The target is bacterial phosphoribosyl-AMP cyclohydrolase.

Target sequence: MDGESAFLDEVRWNQDGLVNVVAQDATSREILMQAWMNREALLETLRRGEVVYWSRSRQKLWHKGEESGHVQKLHALRLDCDGDVIVADVEQVGGIACHTGRANCFFRTLEVREARPEWVENSAVLKDMSTVYSKGSGRPESNKEDIHER

Starting minibinder sequence: NSPEARELRLHLGAALLFSEGNSPETGRRVRRLHRRQRRLVRRNEPPSPELAREARAAIERARREVEAAR

A model of the two together, with the target as the first chain:
């Protein structure tokens, strides 16, 4: 282990060699999404200056936004006190972090209705995804990559 | 808090980490800029426009030199 890679040892990788990563907009502070990184994804993120995740379902690196252009430009990486979560402060190009065409992936809120808790979709504020597809096949065209990265 | 200062420090640090293939001149410049940027982050101060331009140029040159050495 050399000194240039010592910072990787401070991360508490789980049994699969992964760390949880939460992306947060560096300016608005909005929480955008969460995913995972292995060591290679973290190093590639640093080298590119754009976030690269590890896809658990595809078992490969996932350069967020590579095909759509909605990359996450890296501003900072912050490690939590236990070392098992990283916050990536990013500039979300295009303002769309979620494969559903929404600004973020946390668009369902817990509400109690008639004494029952339920998850309610309160993000009726959708980015203008109708420019791309206003009425599709009826099935969400979330790419397999985006779905499994959740 | 200065997101630009944090960003530049991070990328200057990454340029040091991935320095194989960089010329000695590029390495020295990146190290100097990294130290200056680290101080600004500690003080929560933004970089001057000139310092920011200089840092971005050094980062880009370092990345190009690494790519060229592949």
């Amino acid at each position: 282990m050399d000194g240039e890679s010592a910072f990787l040892d401070e991360v508490r990788w789980n049994q699969d060699g992964l760390v949880n990563v939460v992306a947060q907009d560096a300016t608005s502070r909005e929480i955008l999404m969460q995913a995972w990184m292995n060591r290679e994804a973290l190093l590639e993120t640093l080298r590119r200056g754009e976030v690269v995740y590890w896809s658990r379902s595809r078992q490969k690196l996932w350069h967020k936004g590579e095909e759509s252009g909605h990359v996450q430009k890296l501003h900072a990486l912050r490690l939590d006190c236990d070392g098992d979560v990283i916050v990536a402060d990013v500039e979300q190009v295009g303002g769309i972090a979620c494969h559903t065409g929404r600004a973020n992936c946390f668009f369902r809120t817990l509400e109690v209705r008639e004494a029952r808790p339920e998850w309610v979709e309160n993000s009726a504020v959708l980015k203008d995804m109708s420019t791309v597809y206003s009425k599709g096949s009826g099935r969400p065209e979330s790419n397999k990559e985006d779905i499994h990265e959740r | 808090n200065s997101p630009e200062a944090r960003e530049l420090r991070l990328h200057l640090g990454a340029a040091l980490l991935f320095s194989e293939g960089n010329s000695p001149e590029t390495g020295r410049r990146v190290r100097r800029l990294h130290r200056r940027q680290r101080r600004l982050v500690r003080r929560n101060e933004p970089p001057s426009p000139e310092l920011a331009r200089e840092a971005r140029a050094a980062i880009e040159r370092a990345r190009r030199e690494v790519e060229a050495a592949r």

Every structure and every change in binding described here is a computed prediction, not a measurement.

Q: What does Phe18Val, in the binder's first helix, do to the starting design?

A: It is computed to be strongly unfavorable. Phe18 rests against the target's Leu43, Leu46 and Arg47, and with valine the binder cannot be placed reliably. The short, branched side chain probably cannot cover that patch.

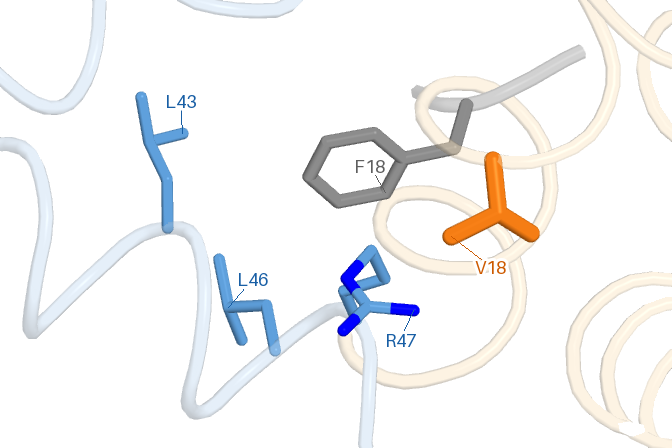
Phe18Val beside target Leu43, Leu46 and Arg47, with the old side chain gray, the new one orange and target residues blue. In every panel, a dashed line is a polar contact in that particular model; the text follows the consensus of the predictions, so the two can differ.

Q: How does Leu17Glu fare, one position earlier?

A: The calculation strongly disfavors it. Leu17 touches target Glu4 and Phe7, whereas the glutamate design has no dependable pose. A negative charge plausibly suits neither the acidic neighbor nor the aromatic one.

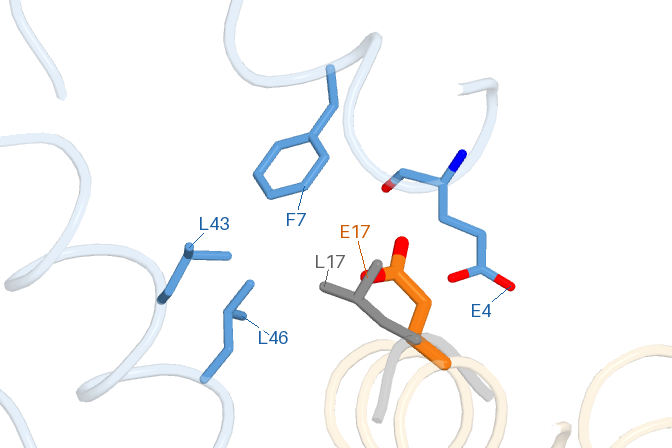
Leu17Glu overlaid on the earlier pose, near target Glu4 and Phe7.

Q: What about His11Leu + Arg70Trp, in the first helix and at the binder's tail?

A: The pair is predicted to be severely damaging, leaving no convincing complex. Leucine cannot make His11's hydrogen bond to the backbone of target Leu74. That may outweigh relieving any repulsion between binder Arg70 and target Arg47, though either replacement could be responsible.

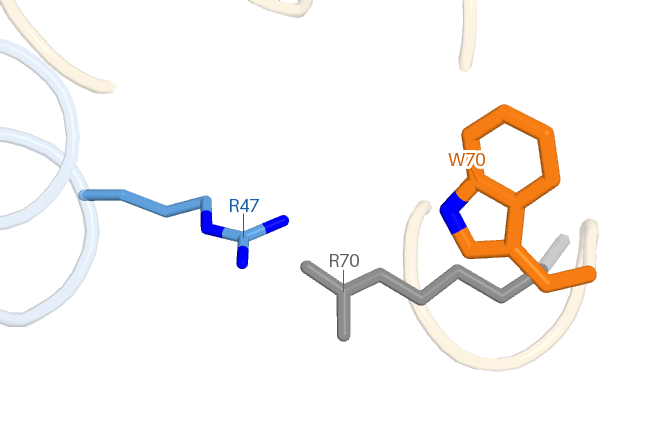
Arg70Trp overlaid on the earlier pose, near target Arg47.

Q: What happens with Phe18Met?

A: It is computed to be highly unfavorable, and the pose becomes uncertain. Methionine is hydrophobic but flexible, which suggests that target Leu43, Leu46 and Arg47 prefer a flat ring.

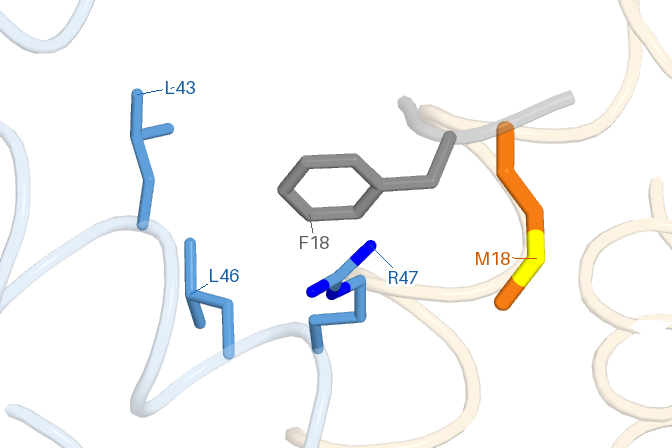
Phe18Met overlaid on the earlier pose, near target Leu43, Leu46 and Arg47.

Q: How does Arg6Lys + Leu10Phe, both in the first helix, compare?

A: It is predicted to be tolerated, without gain, so the starting design remains the running best. Arg6 only grazes target His75, and lysine makes no lasting contact. Phenylalanine keeps Leu10's contacts with target Leu46 and Leu74 but loses Ala76.

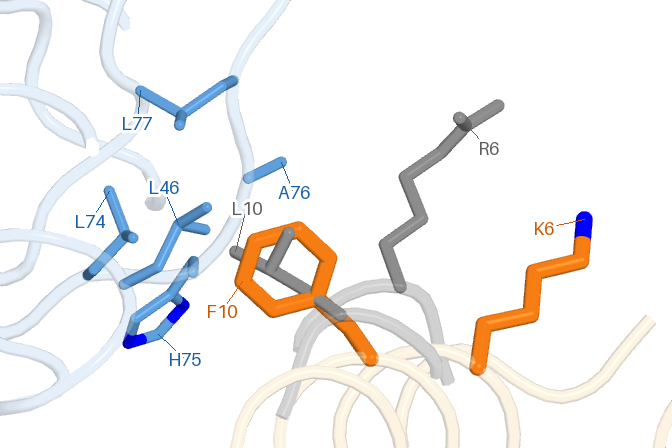
Arg6Lys + Leu10Phe beside target Leu46, Leu74, His75 and Ala76.

Q: And Leu10Trp?

A: This design is disfavored by the calculation. Leucine's fit against target Leu46, Leu74 and Ala76 gives way to an uncertain pose, perhaps because the double ring is too bulky.

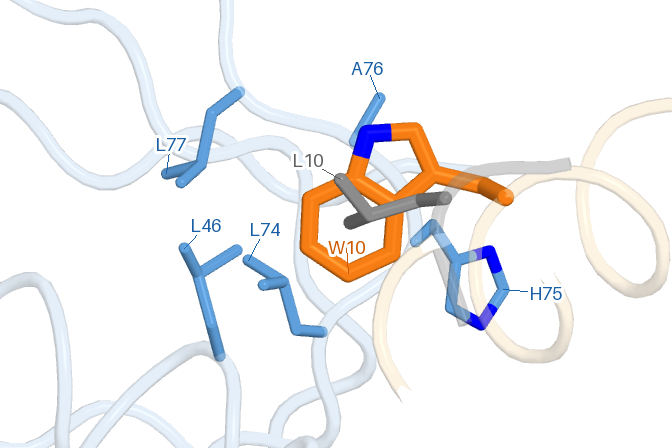
Leu10Trp beside target Leu46, Leu74 and Ala76.

Q: What does Leu17Tyr do?

A: It is computed to be favorable and becomes the running best. Tyrosine keeps the contacts with target Glu4 and Phe7 and adds a hydrogen bond to the Glu4 backbone. That bond may explain the gain, even though binder Leu10 loses touch with target Leu46.

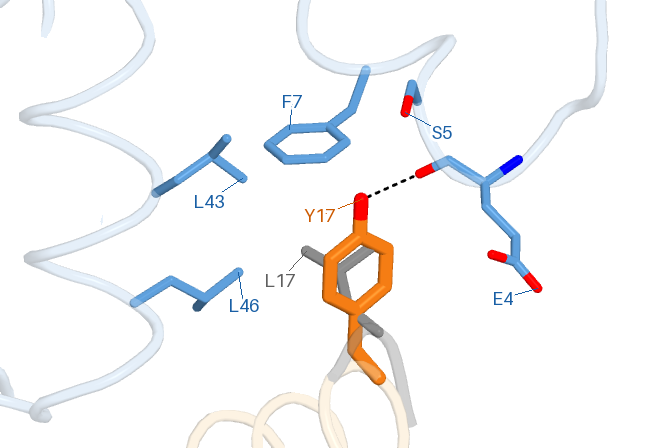
Leu17Tyr beside target Glu4, Ser5 and Phe7.

Q: What follows from Leu10Gln + Tyr17Glu?

A: The calculation heavily disfavors it and finds no reliable placement. In the running best, Leu10 meets target Leu74 and Ala76, and Tyr17 meets target Glu4 and Phe7. Making both more polar probably sacrifices hydrophobic packing, though their shares cannot be separated.

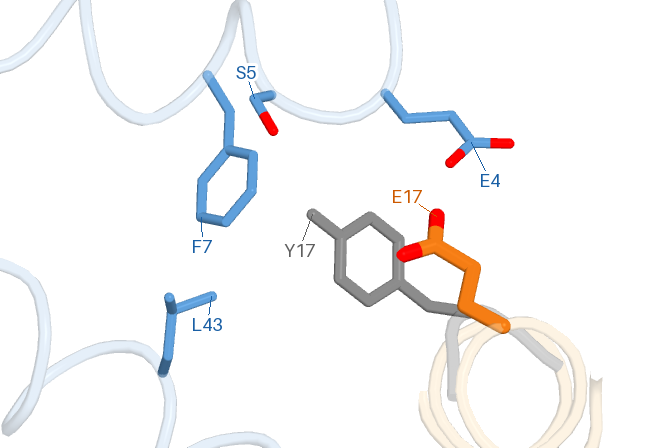
Tyr17Glu overlaid on the earlier pose, near target Glu4 and Phe7.

Q: How does Glu7Ile, in the binder's first helix, fare?

A: It is predicted to be very damaging. Glu7 lies against target His75, and with isoleucine no trustworthy pose emerges. That contact alone does not explain so large a loss.

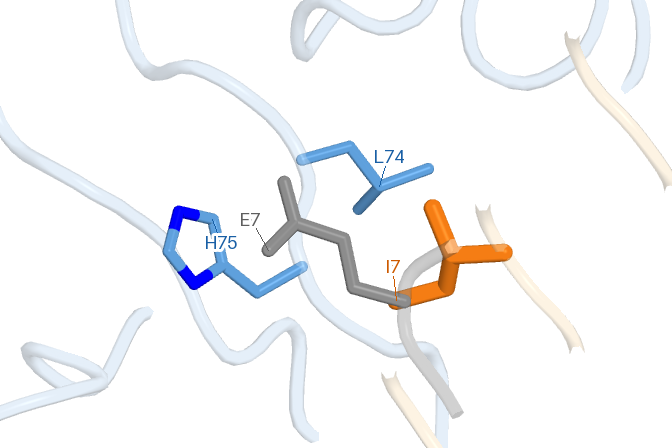
Glu7Ile overlaid on the earlier pose, near target Leu74 and His75.

Q: What about Tyr17Leu + Gln37Met, in the first and second helices?

A: The pair is favored by the calculation and becomes the running best. Leucine touches target Glu4 but gives up the hydrogen bond and the Phe7 contact. Since this is simply the starting sequence with Met37, methionine appears responsible. Neither residue at position 37 steadily touches the target, so the contacts offer no reason.

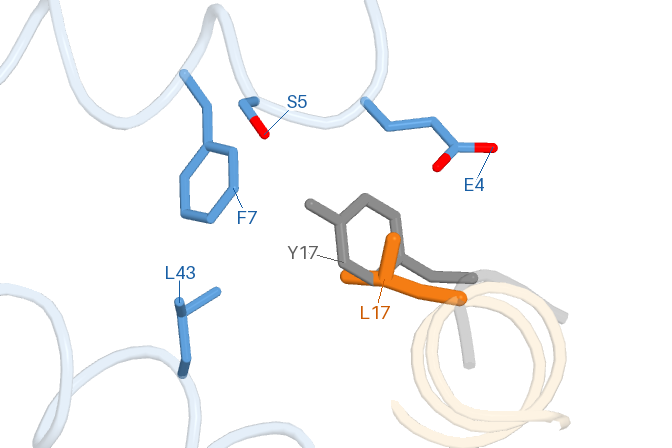
Tyr17Leu beside target Glu4, Ser5 and Phe7.

Q: What is the effect of His11Leu + Leu17Lys?

A: It is computed to be strongly unfavorable, with no settled pose. His11 touches target Gly49 and Leu74 and bonds to the latter's backbone, as leucine cannot. Lysine might complement target Glu4, which Leu17 touches, but it also brings charge to a partly hydrophobic patch. Either replacement could be at fault.

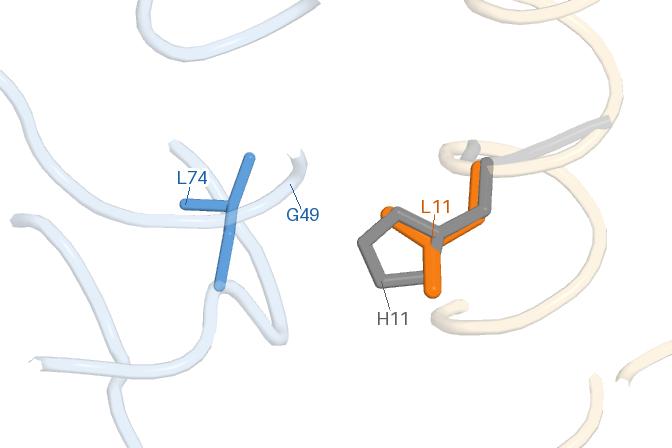
His11Leu beside target Gly49 and Leu74.

Q: How does Phe18His compare?

A: The calculation disfavors it. Histidine retains the contacts with target Leu43, Leu46 and Arg47 and even hydrogen-bonds to the Leu43 backbone. A ring seems to preserve the pose, while the larger, less polar phenylalanine apparently suits the patch better.

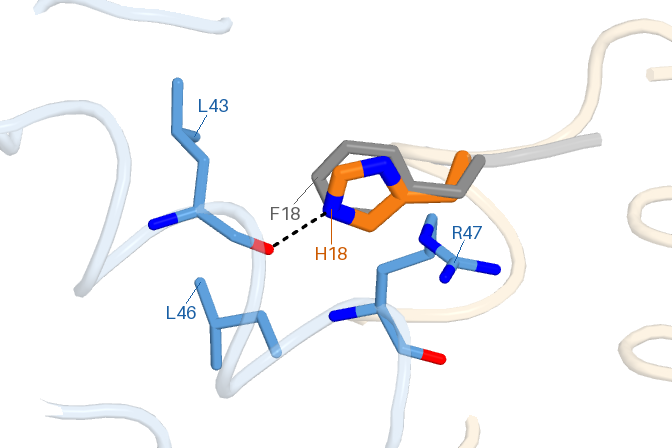
Phe18His beside target Leu43, Leu46 and Arg47.

Q: What happens with Pro3Arg + Glu7Ile, early in the first helix?

A: This design is predicted to be advantageous, and both replacements are carried forward. Proline has no lasting contact, whereas arginine reaches a target loop, lying against Ala26 and hydrogen-bonding to its backbone and to Thr27. Ile7 touches target His75, as glutamate does. Given the earlier result for Glu7Ile, Arg3 probably supplies the gain, but it is not tested alone.

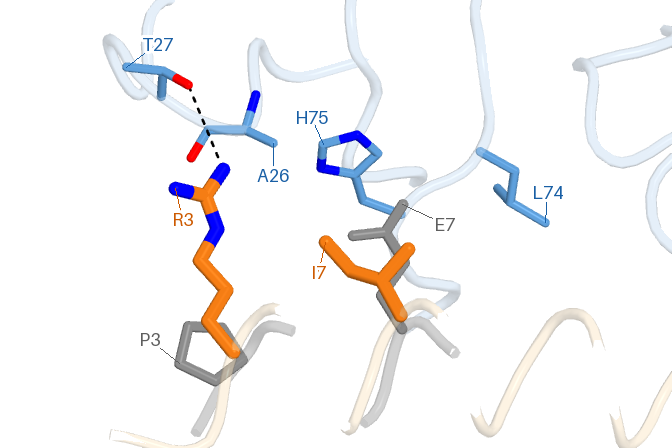
Pro3Arg + Glu7Ile beside target Ala26, Thr27 and His75.

Q: And Arg9Ala, in the same helix?

A: It is computed to be neutral and is not kept. Neither side chain steadily touches the target, which may be why. Elsewhere, binder Arg63 gains a contact with target Arg48, without evident benefit.

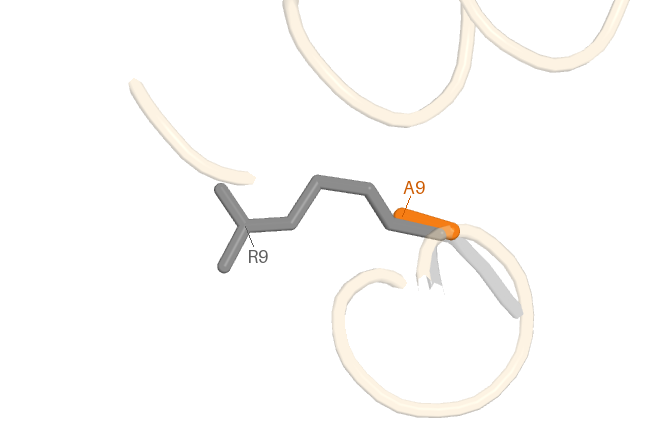
Arg9Ala, with no target residue close enough to be drawn.

Q: What does Ala15Met do, farther along that helix?

A: The calculation favors it, making it the running best. Alanine has no steady contact, but methionine reaches target Arg47, plausibly along its hydrocarbon stem. Binder Leu10, Arg63 and Val66 also gain contacts with target Ala76, Arg48 and Arg47, respectively, suggesting a snugger fit.

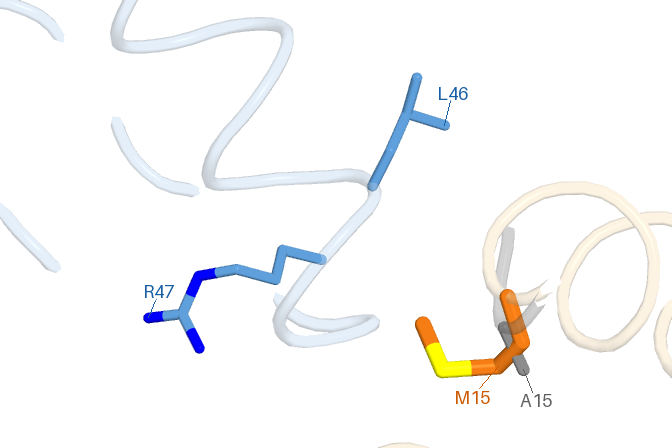
Ala15Met beside target Leu46 and Arg47.

Q: How does Val66Tyr + Glu67Trp fare in the third helix?

A: It is predicted to be severely damaging. Both rings touch target Arg47, which Val66 already reaches and Glu67 does not. However, binder Leu10 and Arg63 lose target Ala76 and Arg48, and binder Arg70 loses a salt bridge with target Glu44. The added bulk may push the binder out of position.

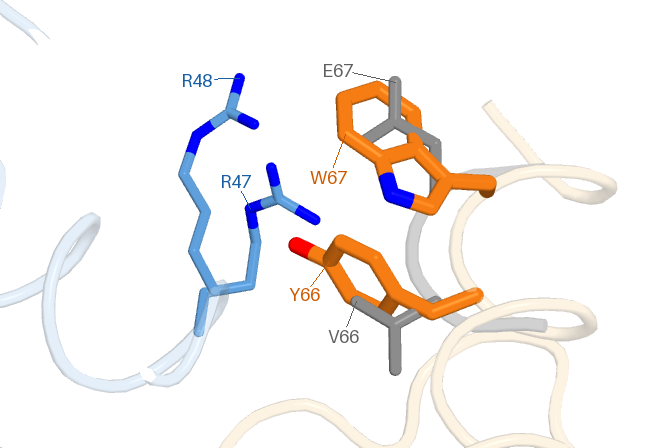
Val66Tyr + Glu67Trp beside target Arg47 and Arg48.

Q: What about Leu10Arg + Leu17Phe?

A: The pair is computed to be highly unfavorable, and the binder has no clear placement. Leu10 sits against target Leu74 and Ala76, and Leu17 against target Glu4 and Phe7. Since tyrosine is accepted at 17, burying a charge at 10 is the likelier cause, though this is not isolated.

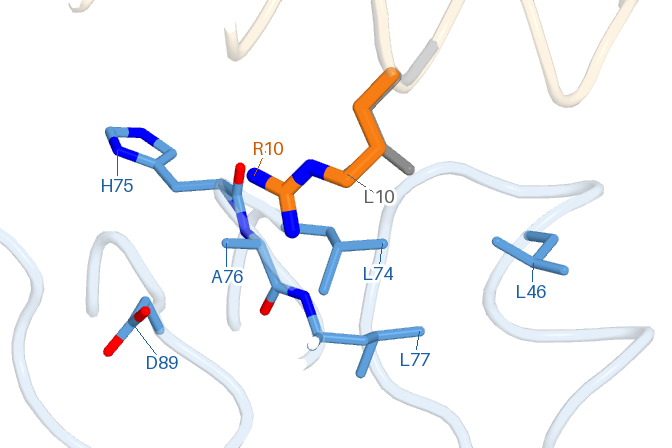
Leu10Arg overlaid on the earlier pose, near target Leu46, Leu74 and Ala76.

Q: Which design is best overall?

A: The one carrying Pro3Arg + Glu7Ile + Ala15Met + Gln37Met. The calculation strongly favors it over the start and models its interface with confidence.

Final sequence: NSREARILRLHLGAMLLFSEGNSPETGRRVRRLHRRMRRLVRRNEPPSPELAREARAAIERARREVEAAR

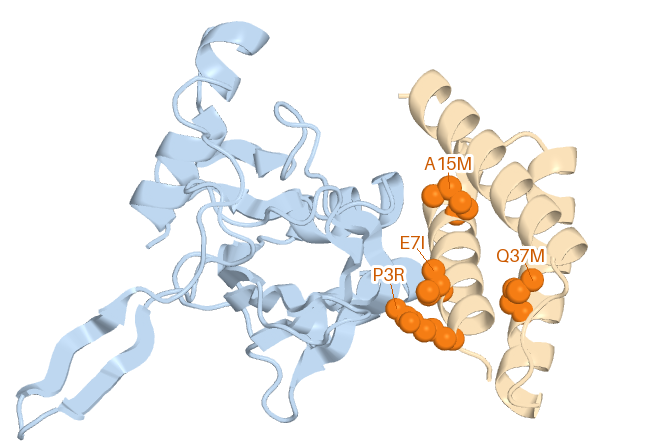
The final complex, with the target pale blue, the binder pale orange and side chains that differ from the start as orange spheres.

Q: What does this target want from a binder?

A: The predictions favor an interface carried by the binder's first helix: phenylalanine at 18 against target Leu43, Leu46 and Arg47, leucine or tyrosine at 17 against target Glu4 and Phe7, and leucine or perhaps phenylalanine at 10 beside target Leu74. Histidine at 11, bonded to that residue's backbone, seems worth keeping, although it is only replaced in pairs.

Around this core they favor methionine at 15 against target Arg47, and arginine at 3 reaching target Ala26 and Thr27. Isoleucine at 7 is favored only alongside that arginine, and methionine at 37 appears to help without touching the target. Binder Arg63, Val66 and Arg70 add contacts along the target helix bearing Glu44, Arg47 and Arg48.

The predictions argue against smaller or ringless side chains at 18, glutamate at 17, tryptophan and probably polar residues at 10, and paired bulky rings at 66 and 67.